A nanobody against an SCP2 domain-containing protein from Thermotogota

The starting design was a nanobody that sat on the helices and adjoining loops of an SCP2 domain-containing protein from Thermotogota, using its CDR1 and CDR3. Binding was never measured, and every structure and outcome here came from a predictive model.

Target sequence: MTAEKIARIIKEHFDEISVGDFSGTFQIIVHGETSEAFSFIFSEGKMEFAKGKIDNPDCTIETDEATFQALLEGTKRPMAAFMTGKLKVTGNLDLALKFGQMLG

Starting nanobody: QVQLVESGGGLVQAGGSLRLSCAASGIILGNFLVAWYRQDPGKQRALVARINPAGNTKYDDSVKGRFTISRDNAKNTVHLQMNSLKPEDTAVYYCNAYRRILKLNYWGQGTQVTVSS

In silico complex, binder last:
Amino acid sequence: MTAEKIARIIKEHFDEISVGDFSGTFQIIVHGETSEAFSFIFSEGKMEFAKGKIDNPDCTIETDEATFQALLEGTKRPMAAFMTGKLKVTGNLDLALKFGQMLG
Amino acid sequence: QVQLVESGGGLVQAGGSLRLSCAASGIILGNFLVAWYRQDPGKQRALVARINPAGNTKYDDSVKGRFTISRDNAKNTVHLQMNSLKPEDTAVYYCNAYRRILKLNYWGQGTQVTVSS
């Protein structure tokens, strides 16, 4: 599954669910043949998606295509990916956990 | 390949107990919304109990206080403890694992529970 397809799946998921009052800015970086960056910005019950990097995100989540696919499919535990360095998270870890919980 | 296998069904007298188990391969049940459904002949499957990844549970009103759903992450299993069984609990019970992202929806083949008077 490519980085662009992964990002589209995540975008469509958040378009379909209610995020309540969740807010935060997320930089998602997915490594494949090339590294792709995507942004997810949550505010006022809405989510904005764009390709590219953003300045000073609240949280950066970085992984490769295979690891992200396994996390989406529920075949890999997020903490295991984090502890083995397959999933890198910088910034606000509490927000990263909430983001991951909403993807489940 | 994803597989869910139910076990623990059988014949029991009213007032008795059974413990159903759902074992998974190919997925980590702790990442899924896992549920037990029952099916009566000619009817749609009905929710009996469910447990989400956070451990929150929900029960059909007819089984509250008698049935308990639980998860064993180390064994990758989900259980349904069925106490104070009644003849009306007689049905085929199915394990279901659902994950909203990617719309993954897996079913076991079911296990028969028969409660005699």
């Amino acid at each position: 599954m490519t980085a662009e397809k992964i990002a589209r799946i995540i975008k469509e998921h958040f378009d379909e669910i209610s995020v309540g009052d969740f807010s935060g800015t997320f930089q998602i970086i997915v490594h494949g043949e090339t590294s792709e960056a995507f942004s997810f910005i949550f505010s006022e019950g809405k989510m904005e998606f764009a390709k590219g990097k953003i300045d000073n995100p609240d949280c950066t989540i970085e992984t490769d295509e295979a690891t992200f696919q396994a996390l989406l499919e529920g075949t890999k535990r997020p903490m295991a990916a984090f502890m083995t360095g397959k999933l890198k998270v910088t910034g606000n870890l509490d927000l990263a956990l909430k983001f991951g919980q909403m993807l489940g | 390949q994803v597989q869910l296998v139910e076990s623990g069904g059988g014949l029991v007298q009213a007032g008795g107990s059974l413990r159903l188990s759902c074992a998974a391969s190919g997925i980590i049940l702790g990442n899924f919304l896992v549920a037990w459904y029952r099916q009566d002949p000619g009817k749609q499957r009905a929710l009996v109990a469910r447990i989400n990844p956070a451990g929150n549970t929900k029960y059909d009103d007819s089984v509250k206080g008698r049935f308990t759903i639980s998860r064993d992450n180390a064994k990758n299993t989900v259980h349904l403890q069925m106490n104070s069984l009644k003849p009306e609990d007689t049905a085929v019970y199915y394990c279901n694992a659902y994950r909203r992202i990617l719309k993954l929806n897996y079913w076991g083949q079911g296990t028969q529970v028969t409660v005699s008077s």

Numbering runs sequentially along each chain, without an antibody scheme. In CDR1, Ile28, Asn31 and Phe32 gathered around target Gly74, with Ile28 forming a backbone hydrogen bond to it and lying along target Thr75, Lys76 and Arg77. In CDR3, Arg99 hydrogen-bonded to the backbone of target Leu71 and Leu72, while Ile101 and Leu102 covered a largely hydrophobic patch around target Ile9 and Leu72. Binder Arg100, Lys103 and Leu104 met the target's His13, Glu16 and Glu73, respectively. This design served as the first lead, and each new design was built on the current lead.

Design 1. Against the target, the Ile101Phe variant was predicted to perform far worse than the current lead. Ile101, in CDR3, had nestled among target Ile9, His13, Leu72 and Leu103, but with phenylalanine the binder could not be placed reliably. The ring was hydrophobic too, so its bulk or flat shape was the likely problem.

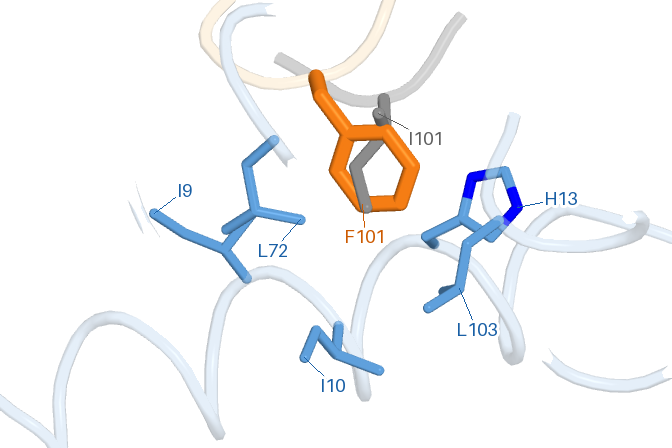
Ile101Phe, with the old side chain in gray, the new one in orange, and target Ile9, Ile10, His13, Leu72 and Leu103 in blue. The close-ups each come from a single predicted structure, whose polar contacts are dashed; only those that persist from model to model count as bonds in the text.

Design 2. For Ile101Lys, the predicted consequence for complex formation was a large loss. No trustworthy binding arrangement emerged. Lysine would have brought a charge among the target's Ile9, Leu72 and Leu103, and shedding its water there was probably costly.

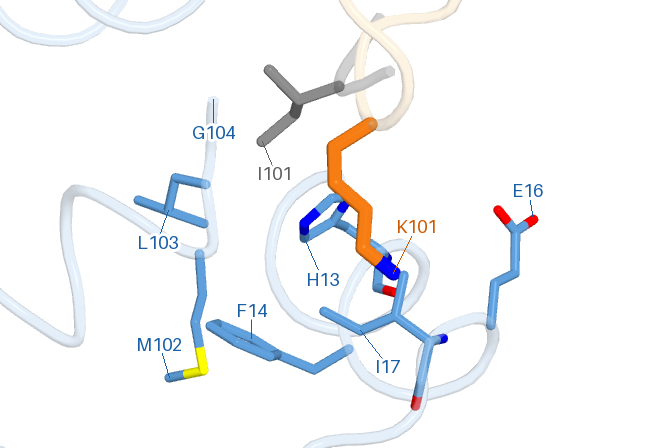
Ile101Lys laid onto the earlier design's pose, near target His13, Glu16, Ile17 and Leu103.

Design 3. With Asn52Glu/Leu102Met present, the binder's hold on the target was predicted to tighten. Position 52, in CDR2, had no lasting target contact before or after. In CDR3, Met102 touched the same target residues as leucine had: Ile9, Leu72 and Glu73. Binder Ile101 gained target Ile10, while Arg99 lost target Gly104. Flexible methionine may have let the loop settle better, but the two mutations were never separated, so neither could claim the gain. This design became the current lead.

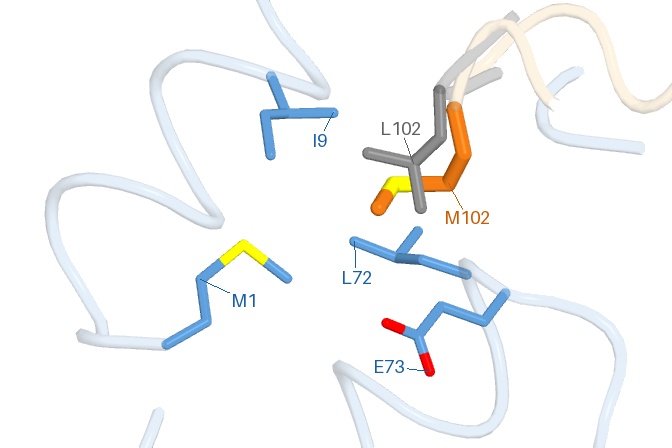
Leu102Met beside target Met1, Ile9, Leu72 and Glu73.

Design 4. The Ile101Leu variant was predicted to fare far worse against the target than the current lead. Leucine kept target His13, Leu72 and Leu103 but lost Ile9 and Ile10. Elsewhere, binder Arg100 formed a salt bridge with target Glu16, and binder Met102 reached target Met1. Leucine and isoleucine are isomers, which suggested that the position of the branch mattered here.

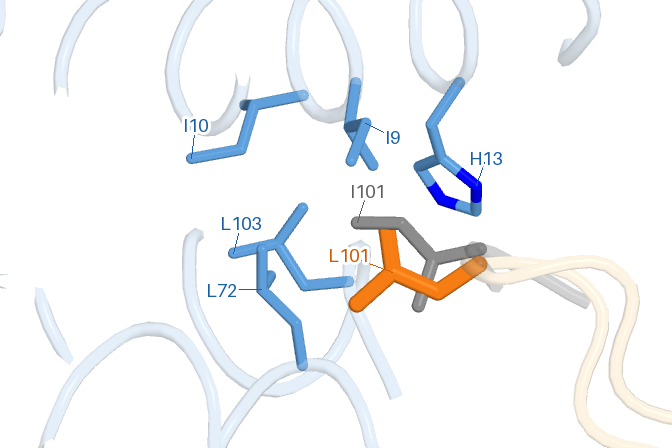
Ile101Leu among target Ile9, Ile10, His13, Leu72 and Leu103.

Design 5. Met102Lys brought a large predicted loss in complex formation. The lysine formed a salt bridge with target Glu73, kept Ile9 and reached Met1, but gave up Leu72. Binder Arg99 also regained target Gly104. An ion pair apparently could not replace hydrophobic cover over target Leu72.

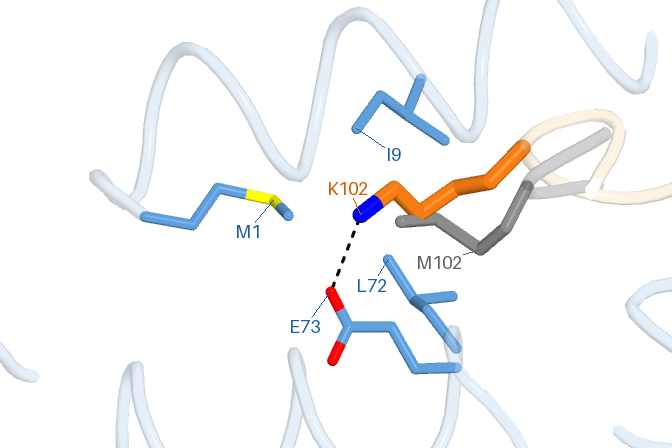
Met102Lys with target Met1, Ile9, Leu72 and Glu73.

Design 6. With Leu104Ser in place, the binder's hold was expected to stay about the same. This CDR3 leucine had rested against target Glu73, whereas serine made no persistent contact. A hydrophobic touch on a charged side chain seemed to be worth little. The current lead kept its leucine.

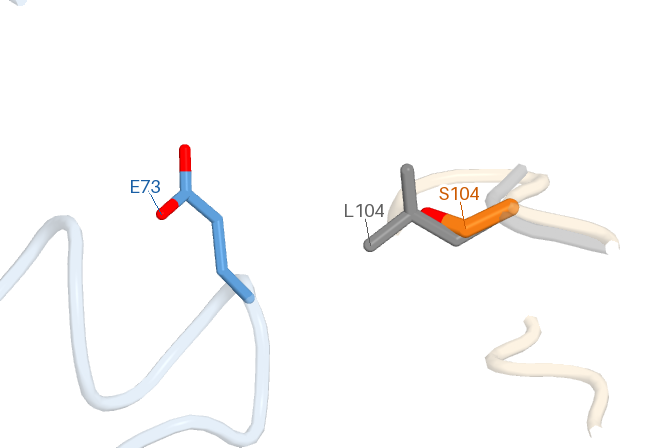
Leu104Ser beside target Glu73.

Design 7. Against the target, the Arg100Lys variant was predicted to perform on par with the current lead. In CDR3, arginine had lain against target His13 and Ile17, and lysine retained only His13. The charge was preserved, and the Ile17 contact appeared dispensable. The mutation was not carried forward.

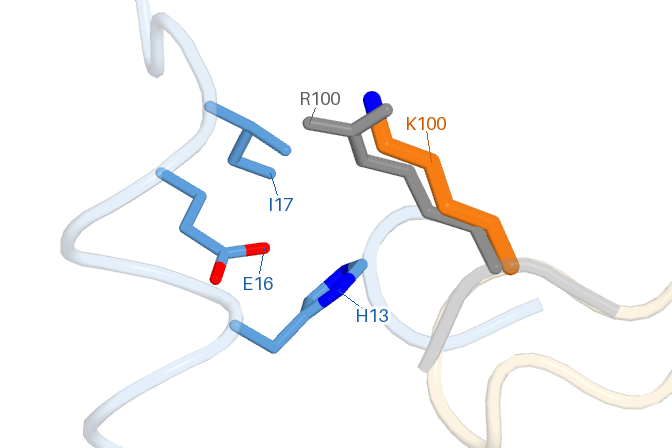
Arg100Lys near target His13, Glu16 and Ile17.

Design 8. For Phe32Tyr/Ile101Phe, the computed effect on complex formation was a large loss. Phe32, in CDR1, had leaned on target Gly74, and Ile101 had filled the hydrophobic patch, but the variant's position on the target was uncertain. Since Ile101Phe had been similarly damaging alone, this said little about tyrosine at 32.

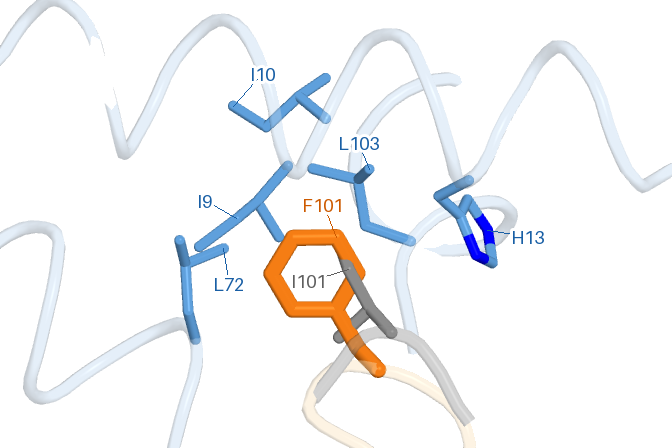
The Ile101Phe mutation of this pair, with target Ile9, Ile10, His13, Leu72 and Leu103.

Design 9. Once Lys103Tyr was introduced, the binder's hold was predicted to loosen. The CDR3 lysine's salt bridge to target Glu16 became a hydrogen bond from tyrosine. Binder Arg100 picked up a salt bridge to the same glutamate, without rescuing the design. A positive charge at binder position 103 seemed the better match for this acidic spot.

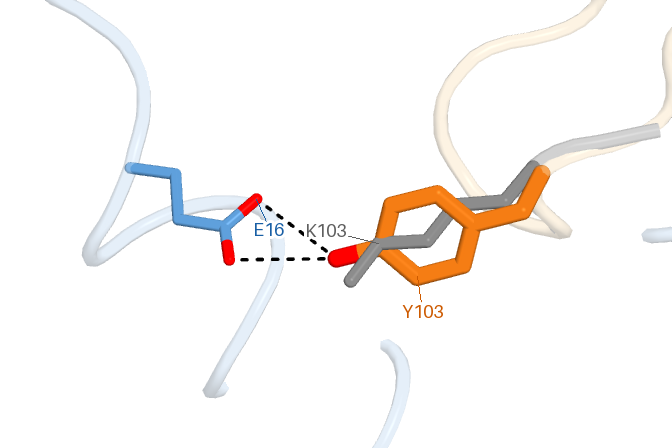
Lys103Tyr beside target Glu16.

Design 10. The Met102Tyr variant was predicted to perform far worse than the current lead. Methionine had fitted against target Ile9, Leu72 and Glu73, while tyrosine left the model without a dependable complex. A rigid ring with a polar tip probably fitted poorly where leucine and methionine had both been accommodated.

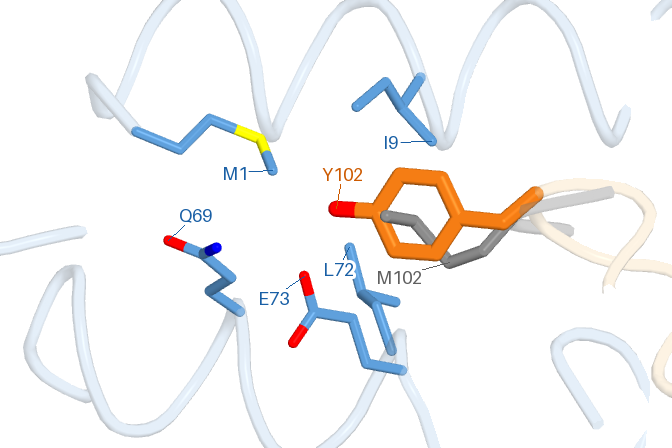
Met102Tyr with target Met1, Ile9, Gln69, Leu72 and Glu73.

Design 11. For Arg100Asn, the predicted consequence for complex formation was a gain. Asparagine gave up arginine's contacts with target His13 and Ile17 and hydrogen-bonded to target Glu16. Its neighbors also engaged the target's C-terminus. Binder Arg99 bonded to the backbone of target Leu103 and touched Gly104, and binder Ile101 formed a backbone-to-backbone hydrogen bond with that glycine. The shorter side chain may have let CDR3 approach more closely than either arginine or lysine allowed. This design became the current lead.

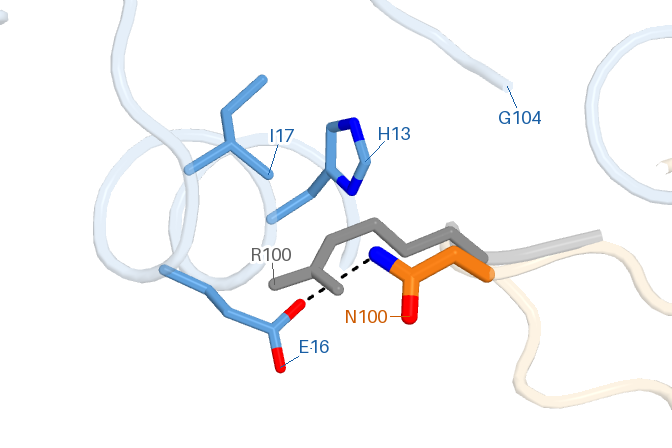
Arg100Asn near target His13, Glu16, Ile17 and Gly104.

Design 12. With Asn31Met present, the binder's grip was predicted to tighten. This CDR1 asparagine had hydrogen-bonded to the backbone of target Gly74. Methionine lost that bond but still touched the glycine and extended to target Lys76 and Arg77, while binder Arg99 lost a contact with target Glu73. Lysine and arginine have long hydrocarbon stems, and covering them plausibly outweighed the hydrogen bond. The mutation joined the current lead.

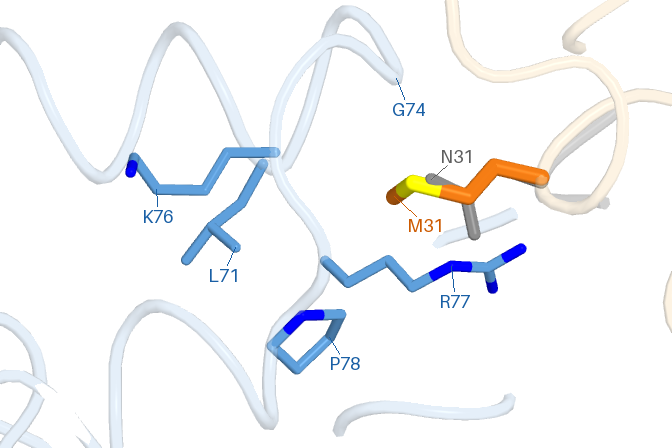
Asn31Met with target Leu71, Gly74, Lys76, Arg77 and Pro78.

Design 13. Against the target, the Phe32Gln variant was predicted to do worse than the current lead. Glutamine replaced the ring's contact on target Gly74 with a hydrogen bond to its backbone, and binder Arg99 traded side-on contact with target Leu72 for Glu73. Glycine leaves its backbone exposed, and a flat ring may have suited that surface better than a flexible amide.

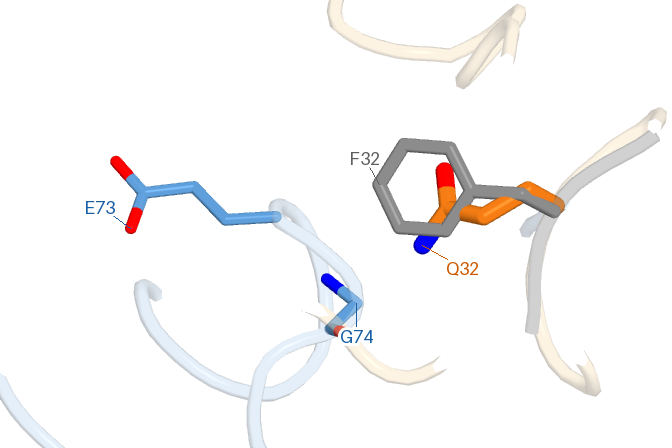
Phe32Gln beside target Glu73 and Gly74.

Design 14. Ile101Val made essentially no difference to predicted complex formation. Valine lost target Ile10 but kept His13, Leu72, Leu103 and the backbone bond to Gly104. Binder Asn100 gained target His13, and binder Met102 gained target Met1. Valine branches at the beta carbon, as isoleucine does and leucine does not, so that shape seemed more important than reaching Ile10. The current lead retained isoleucine.

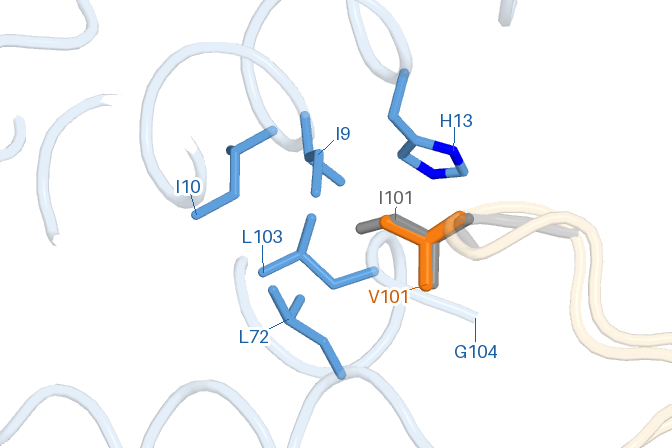
Ile101Val among target Ile9, Ile10, His13, Leu72, Leu103 and Gly104.

Design 15. With Phe32Ala/Arg99Tyr present, the binder's hold was predicted to loosen greatly. No reliable placement was found. The pair removed both the ring over target Gly74 and the arginine that bonded to the backbone of target Leu71, Leu72 and Leu103. Either loss could have mattered, and this design could not divide the blame.

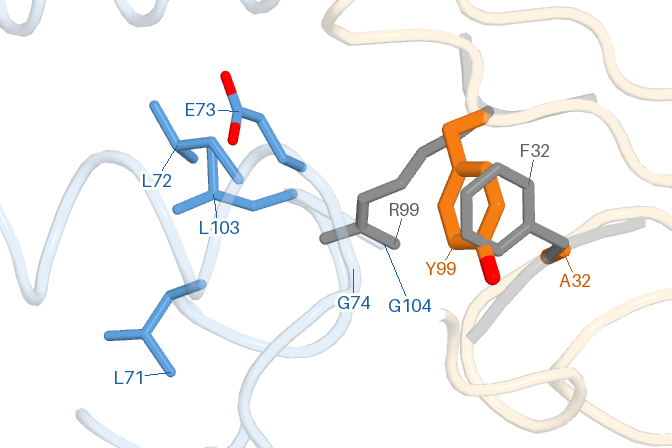
Phe32Ala/Arg99Tyr with target Leu71, Leu72, Glu73, Gly74, Leu103 and Gly104.

Design 16. The Ile101Phe variant of the current lead was predicted to perform far worse than its parent. This time a complex was modelled, in which the ring touched target Ile9, His13, Leu72 and Leu103 but lost Ile10 and the backbone bond to Gly104. Binder Arg99 also let go of target Leu103 and Gly104, and binder Met102 shifted from target Ile9 to Met1. The ring appeared to push CDR3 away from the target's C-terminus.

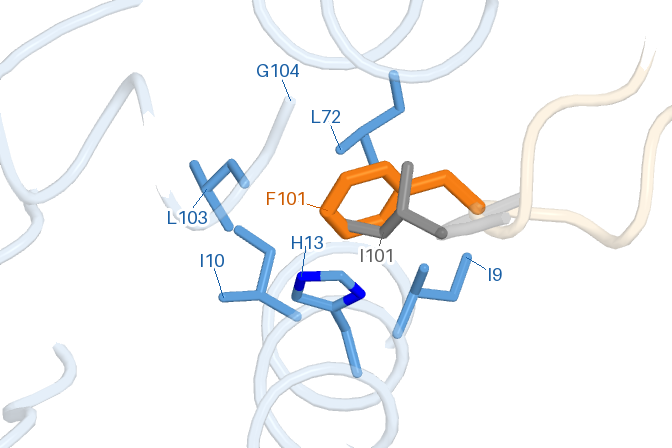
Ile101Phe among target Ile9, Ile10, His13, Leu72, Leu103 and Gly104.

Design 17. For Met31Leu/Ile101Lys, the computed consequence for complex formation was a large loss. Met31 had covered the target's Gly74 loop and Ile101 its hydrophobic patch, and the variant had no credible docked arrangement. Ile101Lys alone had done comparable harm earlier, so the effect of leucine at 31 remained unknown.

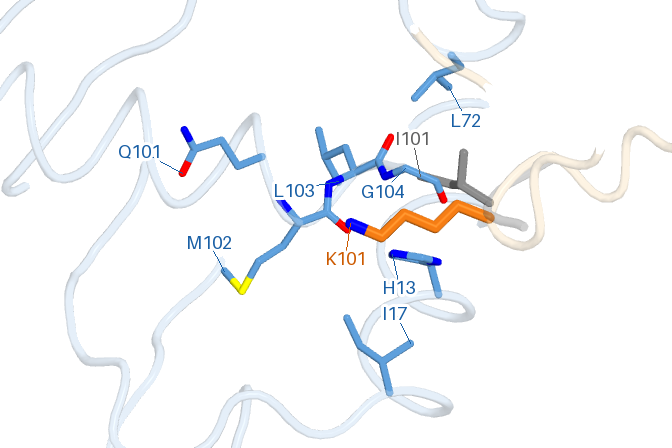
Ile101Lys from this pair, laid onto the earlier design's pose near target His13, Ile17, Leu72, Leu103 and Gly104.

Design 18. With Arg99His in place, the binder's hold was expected to weaken sharply. Arginine had linked the backbone of target Leu71 and Leu72 to that of Leu103, and with histidine the model could not position the binder with confidence. Histidine is shorter and usually neutral, and probably could not span those sites.

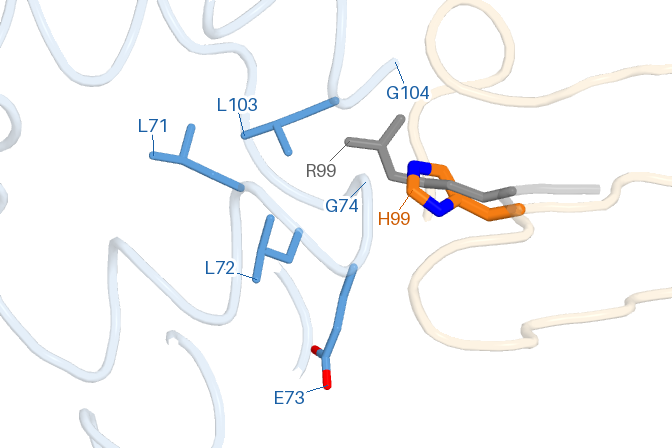
Arg99His with target Leu71, Leu72, Glu73, Gly74, Leu103 and Gly104.

The best overall was design 12, carrying Asn31Met/Asn52Glu/Arg100Asn/Leu102Met. It was predicted to perform far better than the starting nanobody, and its interface was modelled with confidence.

Final nanobody: QVQLVESGGGLVQAGGSLRLSCAASGIILGMFLVAWYRQDPGKQRALVARIEPAGNTKYDDSVKGRFTISRDNAKNTVHLQMNSLKPEDTAVYYCNAYRNIMKLNYWGQGTQVTVSS

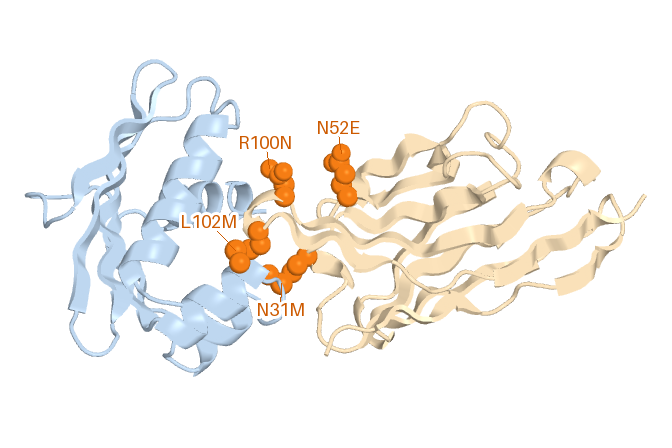
The whole final complex, with the target in pale blue, the binder in pale orange, and side chains that differ from the start as orange spheres.

What the predictions favored for this target was, above all, a well-fitted CDR3. Binder position 101 called for a beta-branched hydrophobic residue, isoleucine or valine, against target His13, Leu72 and Leu103. Position 102 suited methionine or leucine over target Ile9 and Leu72. Arginine at 99 supplied hydrogen bonds to the target's backbone, while a short, polar asparagine at 100 and a positive lysine at 103 both engaged target Glu16.

In CDR1, the predictions favored methionine at 31 and phenylalanine at 32 along the target's Gly74 loop, beside Ile28, which was never varied. Binder position 104 tolerated serine, and the contribution of Glu52 was unresolved. The substitutions to avoid were rings or lysine at 101 and 102, leucine at 101, histidine at 99, glutamine at 32 and tyrosine at 103. At binder positions 31, 32 and 102, the model preferred close nonpolar contact even where a hydrogen bond or salt bridge was available.